Antibody Fv variants against a DUF5666 domain-containing protein

The target is a DUF5666 domain-containing protein from Pseudomonadota: MNSKIWHGLGAAGLALVLGASAALAQQPQMMRVRGTIEKVDGNTLTVKARDGVNLTIKTTDTVRVLGLAKASLADIGVDSYIGVTAMPQPDGSQKAVAIHIFTPQQRGVAEGHRPWDLQPNSTMTNAAVGSKVAAAEGNVLMMKYKGGEKKVVVTPQTSIVKVVPGEKSEIKAGAKIIIMGAAKQPDGTLQAAALYVGKDGITPPM

The starting Fv, with VH and VL each numbered sequentially: VH: EVQLQQSGAELVKPGASVKISCKASGYTSTNSKMNWVKQSRGKSLEWIGYINTNTGETNYNQRFKGKATLTVDKSSSTAYIQLNSLTSEDSAVYYCARLIIEPMPLTEYWGQGTSVTVSS VL: DIVMTQTTSSLSASLGDRVTISCRASQDIDYFVNWYQQKPDGTVKLLLYYAKLLDSGVPSRFSGSGSGTDYSLTISNLEPEDIATYYCQQYKSLTRTFGGGTKLEIK

In silico complex, binder last:
Amino acid sequence: MNSKIWHGLGAAGLALVLGASAALAQQPQMMRVRGTIEKVDGNTLTVKARDGVNLTIKTTDTVRVLGLAKASLADIGVDSYIGVTAMPQPDGSQKAVAIHIFTPQQRGVAEGHRPWDLQPNSTMTNAAVGSKVAAAEGNVLMMKYKGGEKKVVVTPQTSIVKVVPGEKSEIKAGAKIIIMGAAKQPDGTLQAAALYVGKDGITPPM
Amino acid sequence: EVQLQQSGAELVKPGASVKISCKASGYTSTNSKMNWVKQSRGKSLEWIGYINTNTGETNYNQRFKGKATLTVDKSSSTAYIQLNSLTSEDSAVYYCARLIIEPMPLTEYWGQGTSVTVSS
Amino acid sequence: DIVMTQTTSSLSASLGDRVTISCRASQDIDYFVNWYQQKPDGTVKLLLYYAKLLDSGVPSRFSGSGSGTDYSLTISNLEPEDIATYYCQQYKSLTRTFGGGTKLEIK
Repeated sequence: MNSKIWHGLGAAGLALVLGASAALAQQPQMMRVRGTIEKVDGNTLTVKARDGVNLTIKTTDTVRVLGLAKASLADIGVDSYIGVTAMPQPDGSQKAVAIHIFTPQQRGVAEGHRPWDLQPNSTMTNAAVGSKVAAAEGNVLMMKYKGGEKKVVVTPQTSIVKVVPGEKSEIKAGAKIIIMGAAKQPDGTLQAAALYVGKDGITPPM
Repeated sequence: EVQLQQSGAELVKPGASVKISCKASGYTSTNSKMNWVKQSRGKSLEWIGYINTNTGETNYNQRFKGKATLTVDKSSSTAYIQLNSLTSEDSAVYYCARLIIEPMPLTEYWGQGTSVTVSS
Repeated sequence: DIVMTQTTSSLSASLGDRVTISCRASQDIDYFVNWYQQKPDGTVKLLLYYAKLLDSGVPSRFSGSGSGTDYSLTISNLEPEDIATYYCQQYKSLTRTFGGGTKLEIK
């Protein structure tokens, strides 16, 4: 008996029904937020997004703050876990616009390759670096992830940052931030469990 | 609120295997790594490896390859370590430690430990 | 593997004292060090991450410092619940490694 009464298809049992209902209620639309903090009022942030719209972002006392600090290609080695924002090229390579080097603990975060929203047709690749080779068009990183690999070309225009853990005191007016996933709440506000803050005036490049 | 509950103490004979469970409560849908750590009596903590609780991907300390096998049952939010071919050197307390990758990176919780005693 | 060395294996201090526990890595770990507290009953708790950042709920009398290969945990105003063994642990490399521990006793 497959029942349309069970709106979480494949769910079974009373606990799963309650869990399915709670899971559906607890799986809000996730939004990426890029912007500048204009005001901090306790755990409530006013953030001016790239399009000029002000967003209300709620945090908690346990919010995780991560910094984005300037880095270079020399900081990327074999087996570094990185995120690459890139533009696909006609030859199948990925021309890097930005690279962020993850902390060691973040290895495995969002592994793979997908469309990205930095600019039209951009992509994001999260993976370990398999090799780093100098070539005529710039340094080449071969990135390996479960289910594939990508050739990434790094140029002098590529913005390279590294992730460093940070403090809640960095959540202040003027901070330039990216929130990788903010949960849209029923009241129209957004909730963030973590945010990245550009250090030394850096706008998060990814 | 987040609790890691490990299975109870084990008294086993040399050459046997043992399987220790670590059940997570309070979270059901996060990207995390379940780490396992060994502590022999009077000695320091030693990292065994981790399993990614979403993908099942494992990473082992070289010293424990062949000794330990990490698995996860996603439906019950339970991770397991199996220790094979037990000797007295395997007598220790074994901890699970959950590292959250998403949504709250750098967040870590520890289980209470499970004592394993290997005696002839 | 990156070797973590805590040369002091145990120390005694009085209530209210300031205690510093040292840890040295065999190579630069770029602040990727955690500090753990293990109570006598075996309970393990993360105190500090990234060398100096307090985990949630950890009292401010705990602090961390250091850089490169040399790191420290400081406990100011020692309290009875601070009886424990303290471990540093690096996570710069994929294989996490712990120091040998420093057992703190209150006299």

All structures and binding outcomes here are computed predictions, with no measurements behind them.

The first mutant combined VH M104V and T107D. VH Met104 had packed against the target's Ala193, and VH Thr107 had hydrogen-bonded to its Arg64. The pair was expected to lower affinity sharply relative to the start. No reliable pose emerged, so the contacts offered no explanation, and both changes were dropped.

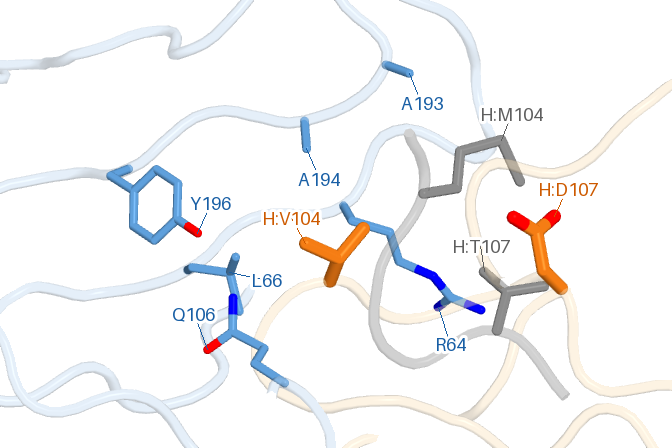
VH M104V and T107D overlaid on the earlier pose near target Arg64 and Ala193, with old side chains gray, new ones orange and target residues blue. Each close-up shows one of several predicted models, with close polar atoms joined by dashes; the discussion ignores those that don't recur across predictions.

Next came VL Y50W and R96Y. VL Tyr50 had rested on target Val164 and Pro165, while VL Arg96 only grazed Gln105. Together they gave a predicted improvement in binding and made the best design so far. The tryptophan also reached target Leu66, Thr103 and Val163, though VH Leu106 lost its hold on Leu66 and Pro165. VL Tyr96 made no lasting contact. Wider nonpolar coverage or removal of the arginine's charge might have helped, but the two weren't separated.

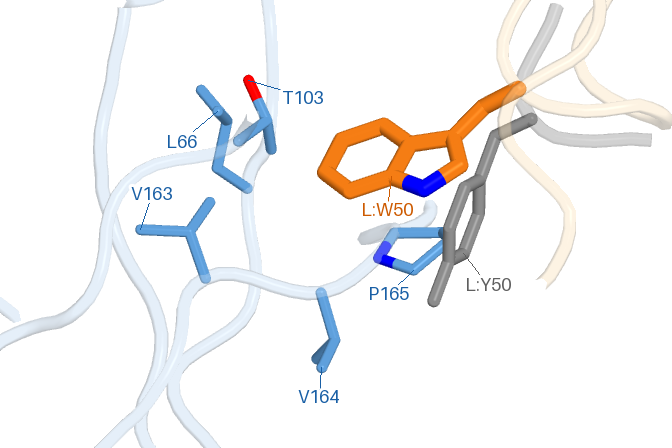
VL Y50W beside target Leu66, Thr103, Val163, Val164 and Pro165.

VH K33D and P105L followed. VH Lys33 had hydrogen-bonded to the target backbone at Gln105 and Arg107. VH Pro105 had packed on target Leu66 and Ala194, with its backbone bonded to Arg64. This mutant was modelled to bind far worse, lacked a trustworthy pose and was discarded. Aspartate cannot donate hydrogen bonds to backbone carbonyls as lysine does, which is one possible cause, though losing the proline may also have mattered.

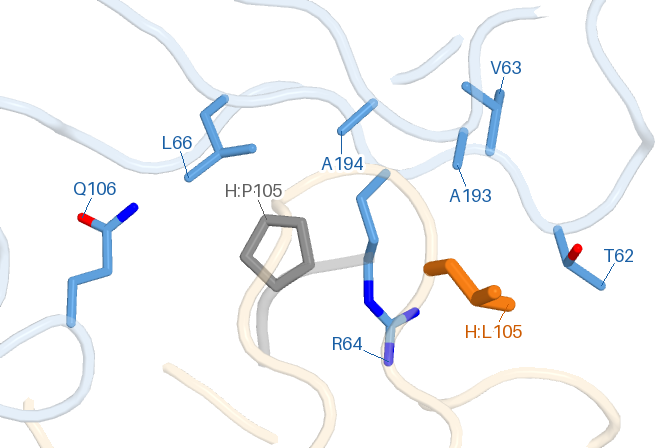
VH P105L overlaid on the earlier pose near target Arg64, Leu66 and Ala194.

VL L94R replaced a leucine that lay against the target's Arg107. It was expected to raise affinity and was carried forward. The arginine still packed on Arg107, despite their like charges, and formed a salt bridge with target Asp79. Elsewhere, VH Asn31 gained a hydrogen bond to the target's Gly108 backbone and VH Thr107 lost its bond to Arg64. The salt bridge probably outweighed the repulsion, with arginine's long stem standing in for leucine's packing.

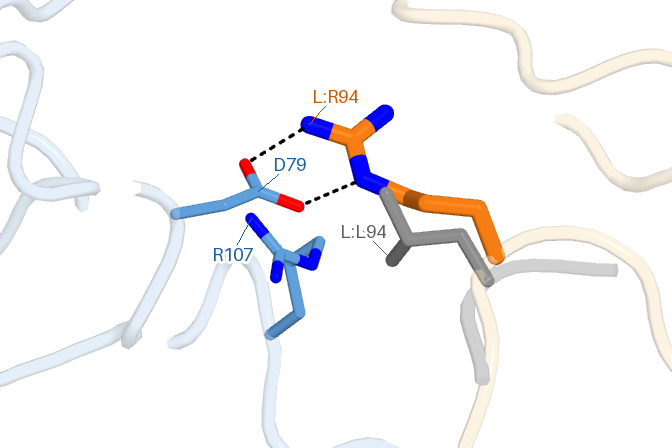
VL L94R with target Asp79 and Arg107.

The next mutant paired VH P105H, at the proline on target Leu66 and Ala194, with VL Y96S, at a tyrosine that by then brushed target Pro104 and Gln105. The result was a computed decline in binding, so neither stayed. The histidine kept the backbone bond to Arg64 but packed on Ala193 instead, and the serine had no steady partner. VH Asn31 and Met104 also lost contacts. Poorer coverage of Leu66 or the space left by the tyrosine could have been responsible.

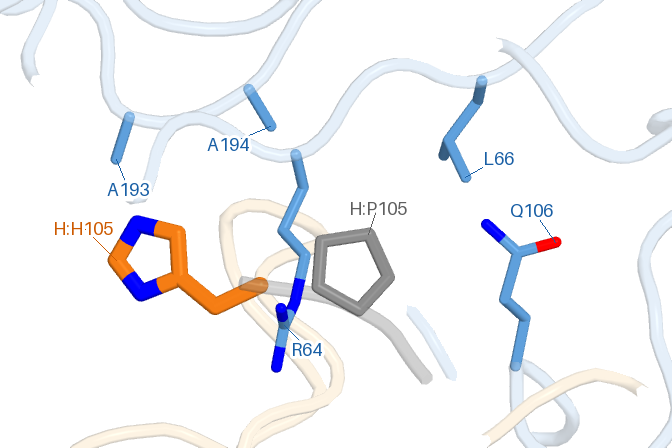
VH P105H near target Arg64, Leu66, Ala193 and Ala194.

VL L53I altered a leucine sitting on target Pro165. The mutant was predicted to bind about the same and wasn't kept. Isoleucine made the same contact, and VL Ser56 picked up a hydrogen bond to target Arg64. Either nonpolar shape apparently suited the proline ring.

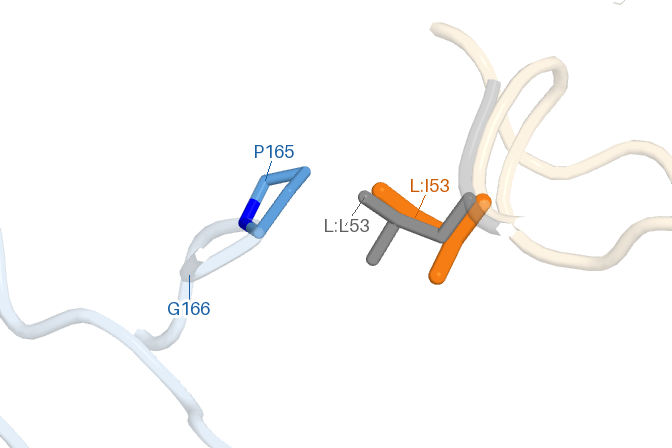
VL L53I beside target Pro165 and Gly166.

VL W50Y restored the original residue where tryptophan had covered target Leu66, Thr103 and Val163 through Pro165. It was expected to leave affinity intact, and the tryptophan stayed. Tyrosine held Thr103, Val164 and Pro165 but gave up the rest. The larger ring therefore seemed dispensable, hinting that VL R96Y had contributed to the earlier gain, although the background now differed.

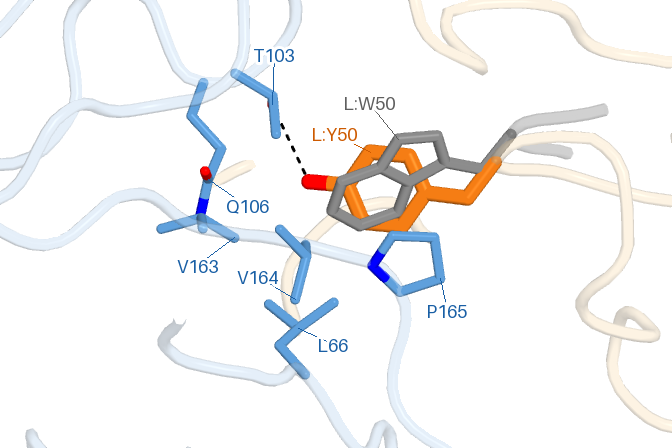
VL W50Y among target Leu66, Thr103 and Val163 through Pro165.

Then VH L99I and E102R went in with VL K92R and R94P. VH Leu99 had packed on target Gln105, and VH Glu102 had touched Val109 and bonded to the Ala110 backbone. VL Lys92 had skimmed target Pro104, and VL Arg94 had paired with Asp79. The set brought a steep predicted decline in binding and was rejected. With no dependable pose, blame couldn't be assigned, though proline could not have preserved that salt bridge.

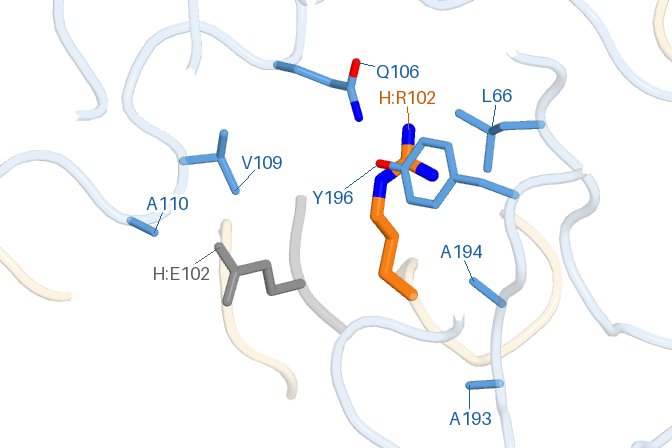
VH E102R overlaid on the earlier pose near target Val109 and Ala110.

VH E108F and VL Y91S both bordered target Gln105, the glutamate only just touching it and the tyrosine packing against it. This mutant was modelled to bind about as well and wasn't adopted. Phenylalanine stayed marginal and serine still packed on Gln105, suggesting that the contact didn't need a large ring at VL position 91.

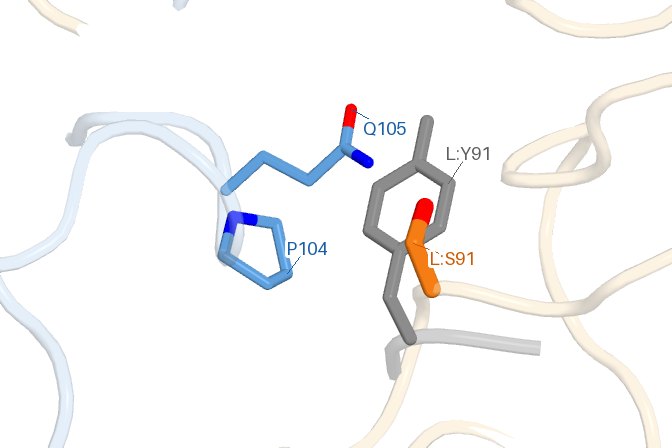
VL Y91S beside target Pro104 and Gln105.

VL Y49W and S56N changed a framework tyrosine lying on target Arg64 and a serine at the fringe of Thr62 and Arg64. They were expected to leave affinity unchanged and were set aside. Tryptophan kept Arg64 and added Leu66, while asparagine settled against Thr62. VH Pro105 lost Leu66, however, so that contact may simply have changed hands.

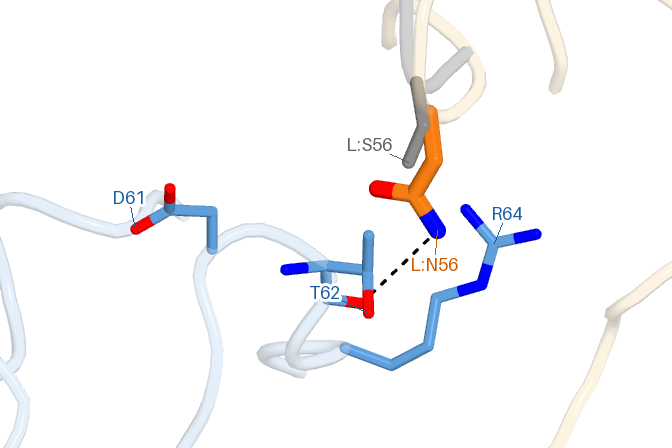
VL S56N near target Asp61, Thr62 and Arg64.

In VH, T55Y came with L99K. The threonine's backbone had bonded to target Lys146, and the leucine had packed on target Gln105. Predicted binding declined, and both were dropped. Tyrosine retained the backbone bond, but lysine hardly reached Gln105. VH Pro105 lost its bond to target Arg64 as VH Thr107 regained one. Swapping snug nonpolar packing for a charge was the likelier problem, though it wasn't tested alone.

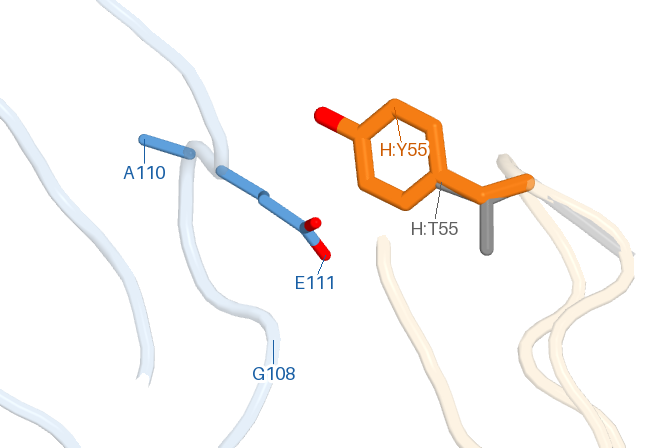
VH T55Y near target Gly108, Ala110 and Glu111, with the old binder laid onto the new pose.

Another mutant carried VH S29H, N31Q and P105Y plus VL Y49F. VH Ser29 had grazed target Gln27, VH Asn31 had bonded to the Gly108 backbone, VH Pro105 had contacted Arg64, Leu66 and Ala194, and VL Tyr49 had rested on Arg64. It was computed to bind about the same and wasn't kept. The histidine reached target Pro28 and Met30, the glutamine moved to Val109 and Ala110, and the phenylalanine stayed on Arg64. VH Tyr105 kept the proline's contacts and extended to Leu195 and Tyr196. Why the added contact brought no gain was unclear.

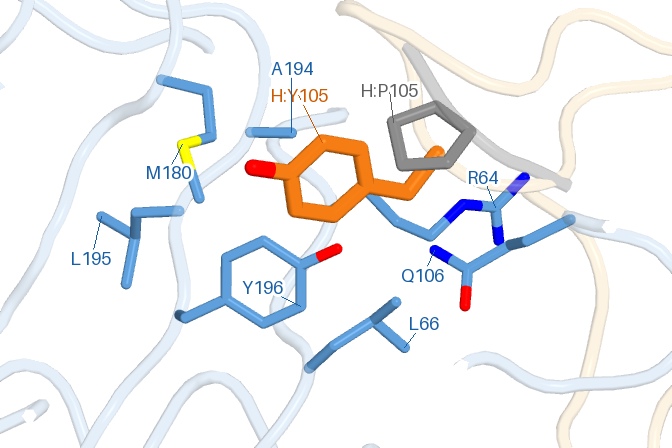
VH P105Y among target Arg64, Leu66, Ala194, Leu195 and Tyr196.

VH M104V and L106W were then combined with VL W50Y and Y91H. VH Met104 had packed on target Arg64 and Ala193, while VH Leu106 had touched Gln105 and bonded to Arg64 through its backbone. VL Trp50 had covered the patch around target Leu66 and Pro165, and VL Tyr91 had met Gln105. The combination was expected to raise affinity and became the best design so far.

VH Trp106 kept the leucine's contacts, added target Leu66, Thr103, Gln106, Val163 and Pro165, and hydrogen-bonded to Thr103. VL Tyr50 drew back to Val164 and Pro165, VH Val104 touched only Arg64, and VL His91 stayed on Gln105. Plausibly the smaller VL ring made room for an indole that supplied both packing and a hydrogen bond, but no change was isolated. Valine being tolerated here also cast suspicion on T107D in the first mutant.

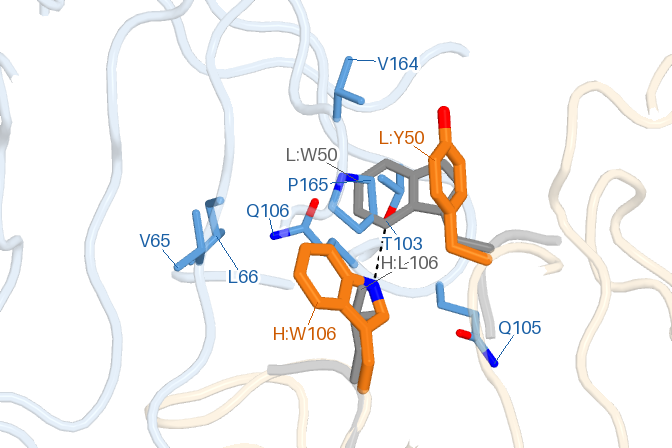
VH L106W and VL W50Y around target Leu66, Thr103, Gln105, Val164 and Pro165.

VH Y50L and P105F were tried with VL N34T and Y50V. VH Tyr50 had brushed target Arg107, and VH Pro105 had held Arg64 and Leu66. VL Asn34 had brushed target Gln105, and VL Tyr50 had lain on Val164 and Pro165. Predicted binding fell heavily, and the set was discarded. The pose shifted: the phenylalanine lost Leu66 and the backbone bond to Arg64, the valine retained only Pro165, and VH Lys33 lost its bond to Gln105. The leucine and threonine made little or no contact. Disturbing both sides of VH Trp106 may have unseated the interface.

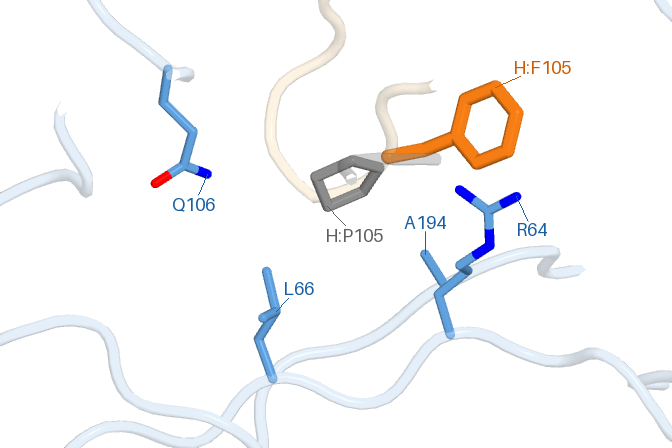
VH P105F near target Arg64, Leu66, Gln106 and Ala194.

VH Y50L was also tried alone, removing the tyrosine that skimmed target Arg107. It was modelled to bind about the same and wasn't adopted. Leucine made no lasting contact, so the position seemed peripheral, and the previous loss probably needed the other changes.

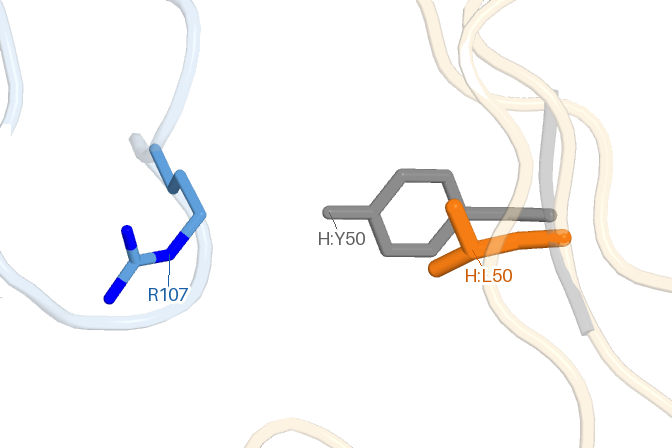
VH Y50L near target Arg107.

The best design overall carried VH M104V and L106W with VL Y91H, L94R and R96Y, and was predicted to bind far better than the start: VH: EVQLQQSGAELVKPGASVKISCKASGYTSTNSKMNWVKQSRGKSLEWIGYINTNTGETNYNQRFKGKATLTVDKSSSTAYIQLNSLTSEDSAVYYCARLIIEPVPWTEYWGQGTSVTVSS VL: DIVMTQTTSSLSASLGDRVTISCRASQDIDYFVNWYQQKPDGTVKLLLYYAKLLDSGVPSRFSGSGSGTDYSLTISNLEPEDIATYYCQQHKSRTYTFGGGTKLEIK

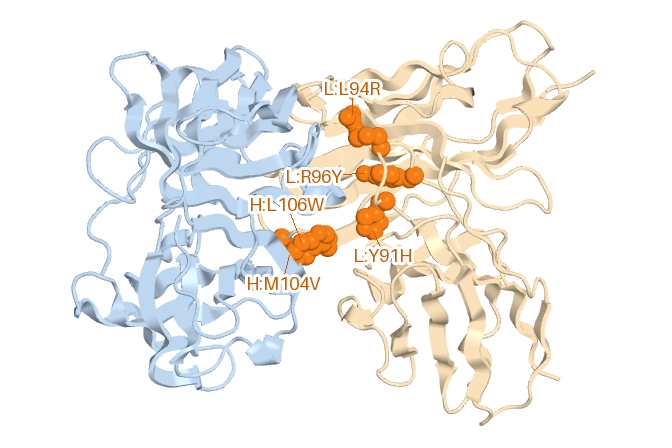
The final complex, with the target pale blue, the binder pale orange and side chains that differ from the start as orange spheres.

The predictions favored aromatic coverage of the target's Leu66, Thr103 and Val163 to Pro165 patch, best achieved with VH Trp106 beside VL Tyr50. Target Arg64 was held by the VH Pro105 and Trp106 backbones, an aromatic at VL position 49 and a salt bridge from VL Asp55. Along the target's Gln105 to Ala110 stretch, the favored designs kept VH Leu99 for packing and VH Lys33 and Glu102 for hydrogen bonds to its backbone. The clearest single gain came from an arginine at VL position 94, reaching target Asp79.

The changes to be wary of were charge reversals at VH positions 33 and 102, new charges at VH 99 and 107, proline at VL 94, a small residue at VL 50 and most replacements of VH Pro105, although each was seen only in combination. Extra contacts at the rim brought no predicted benefit.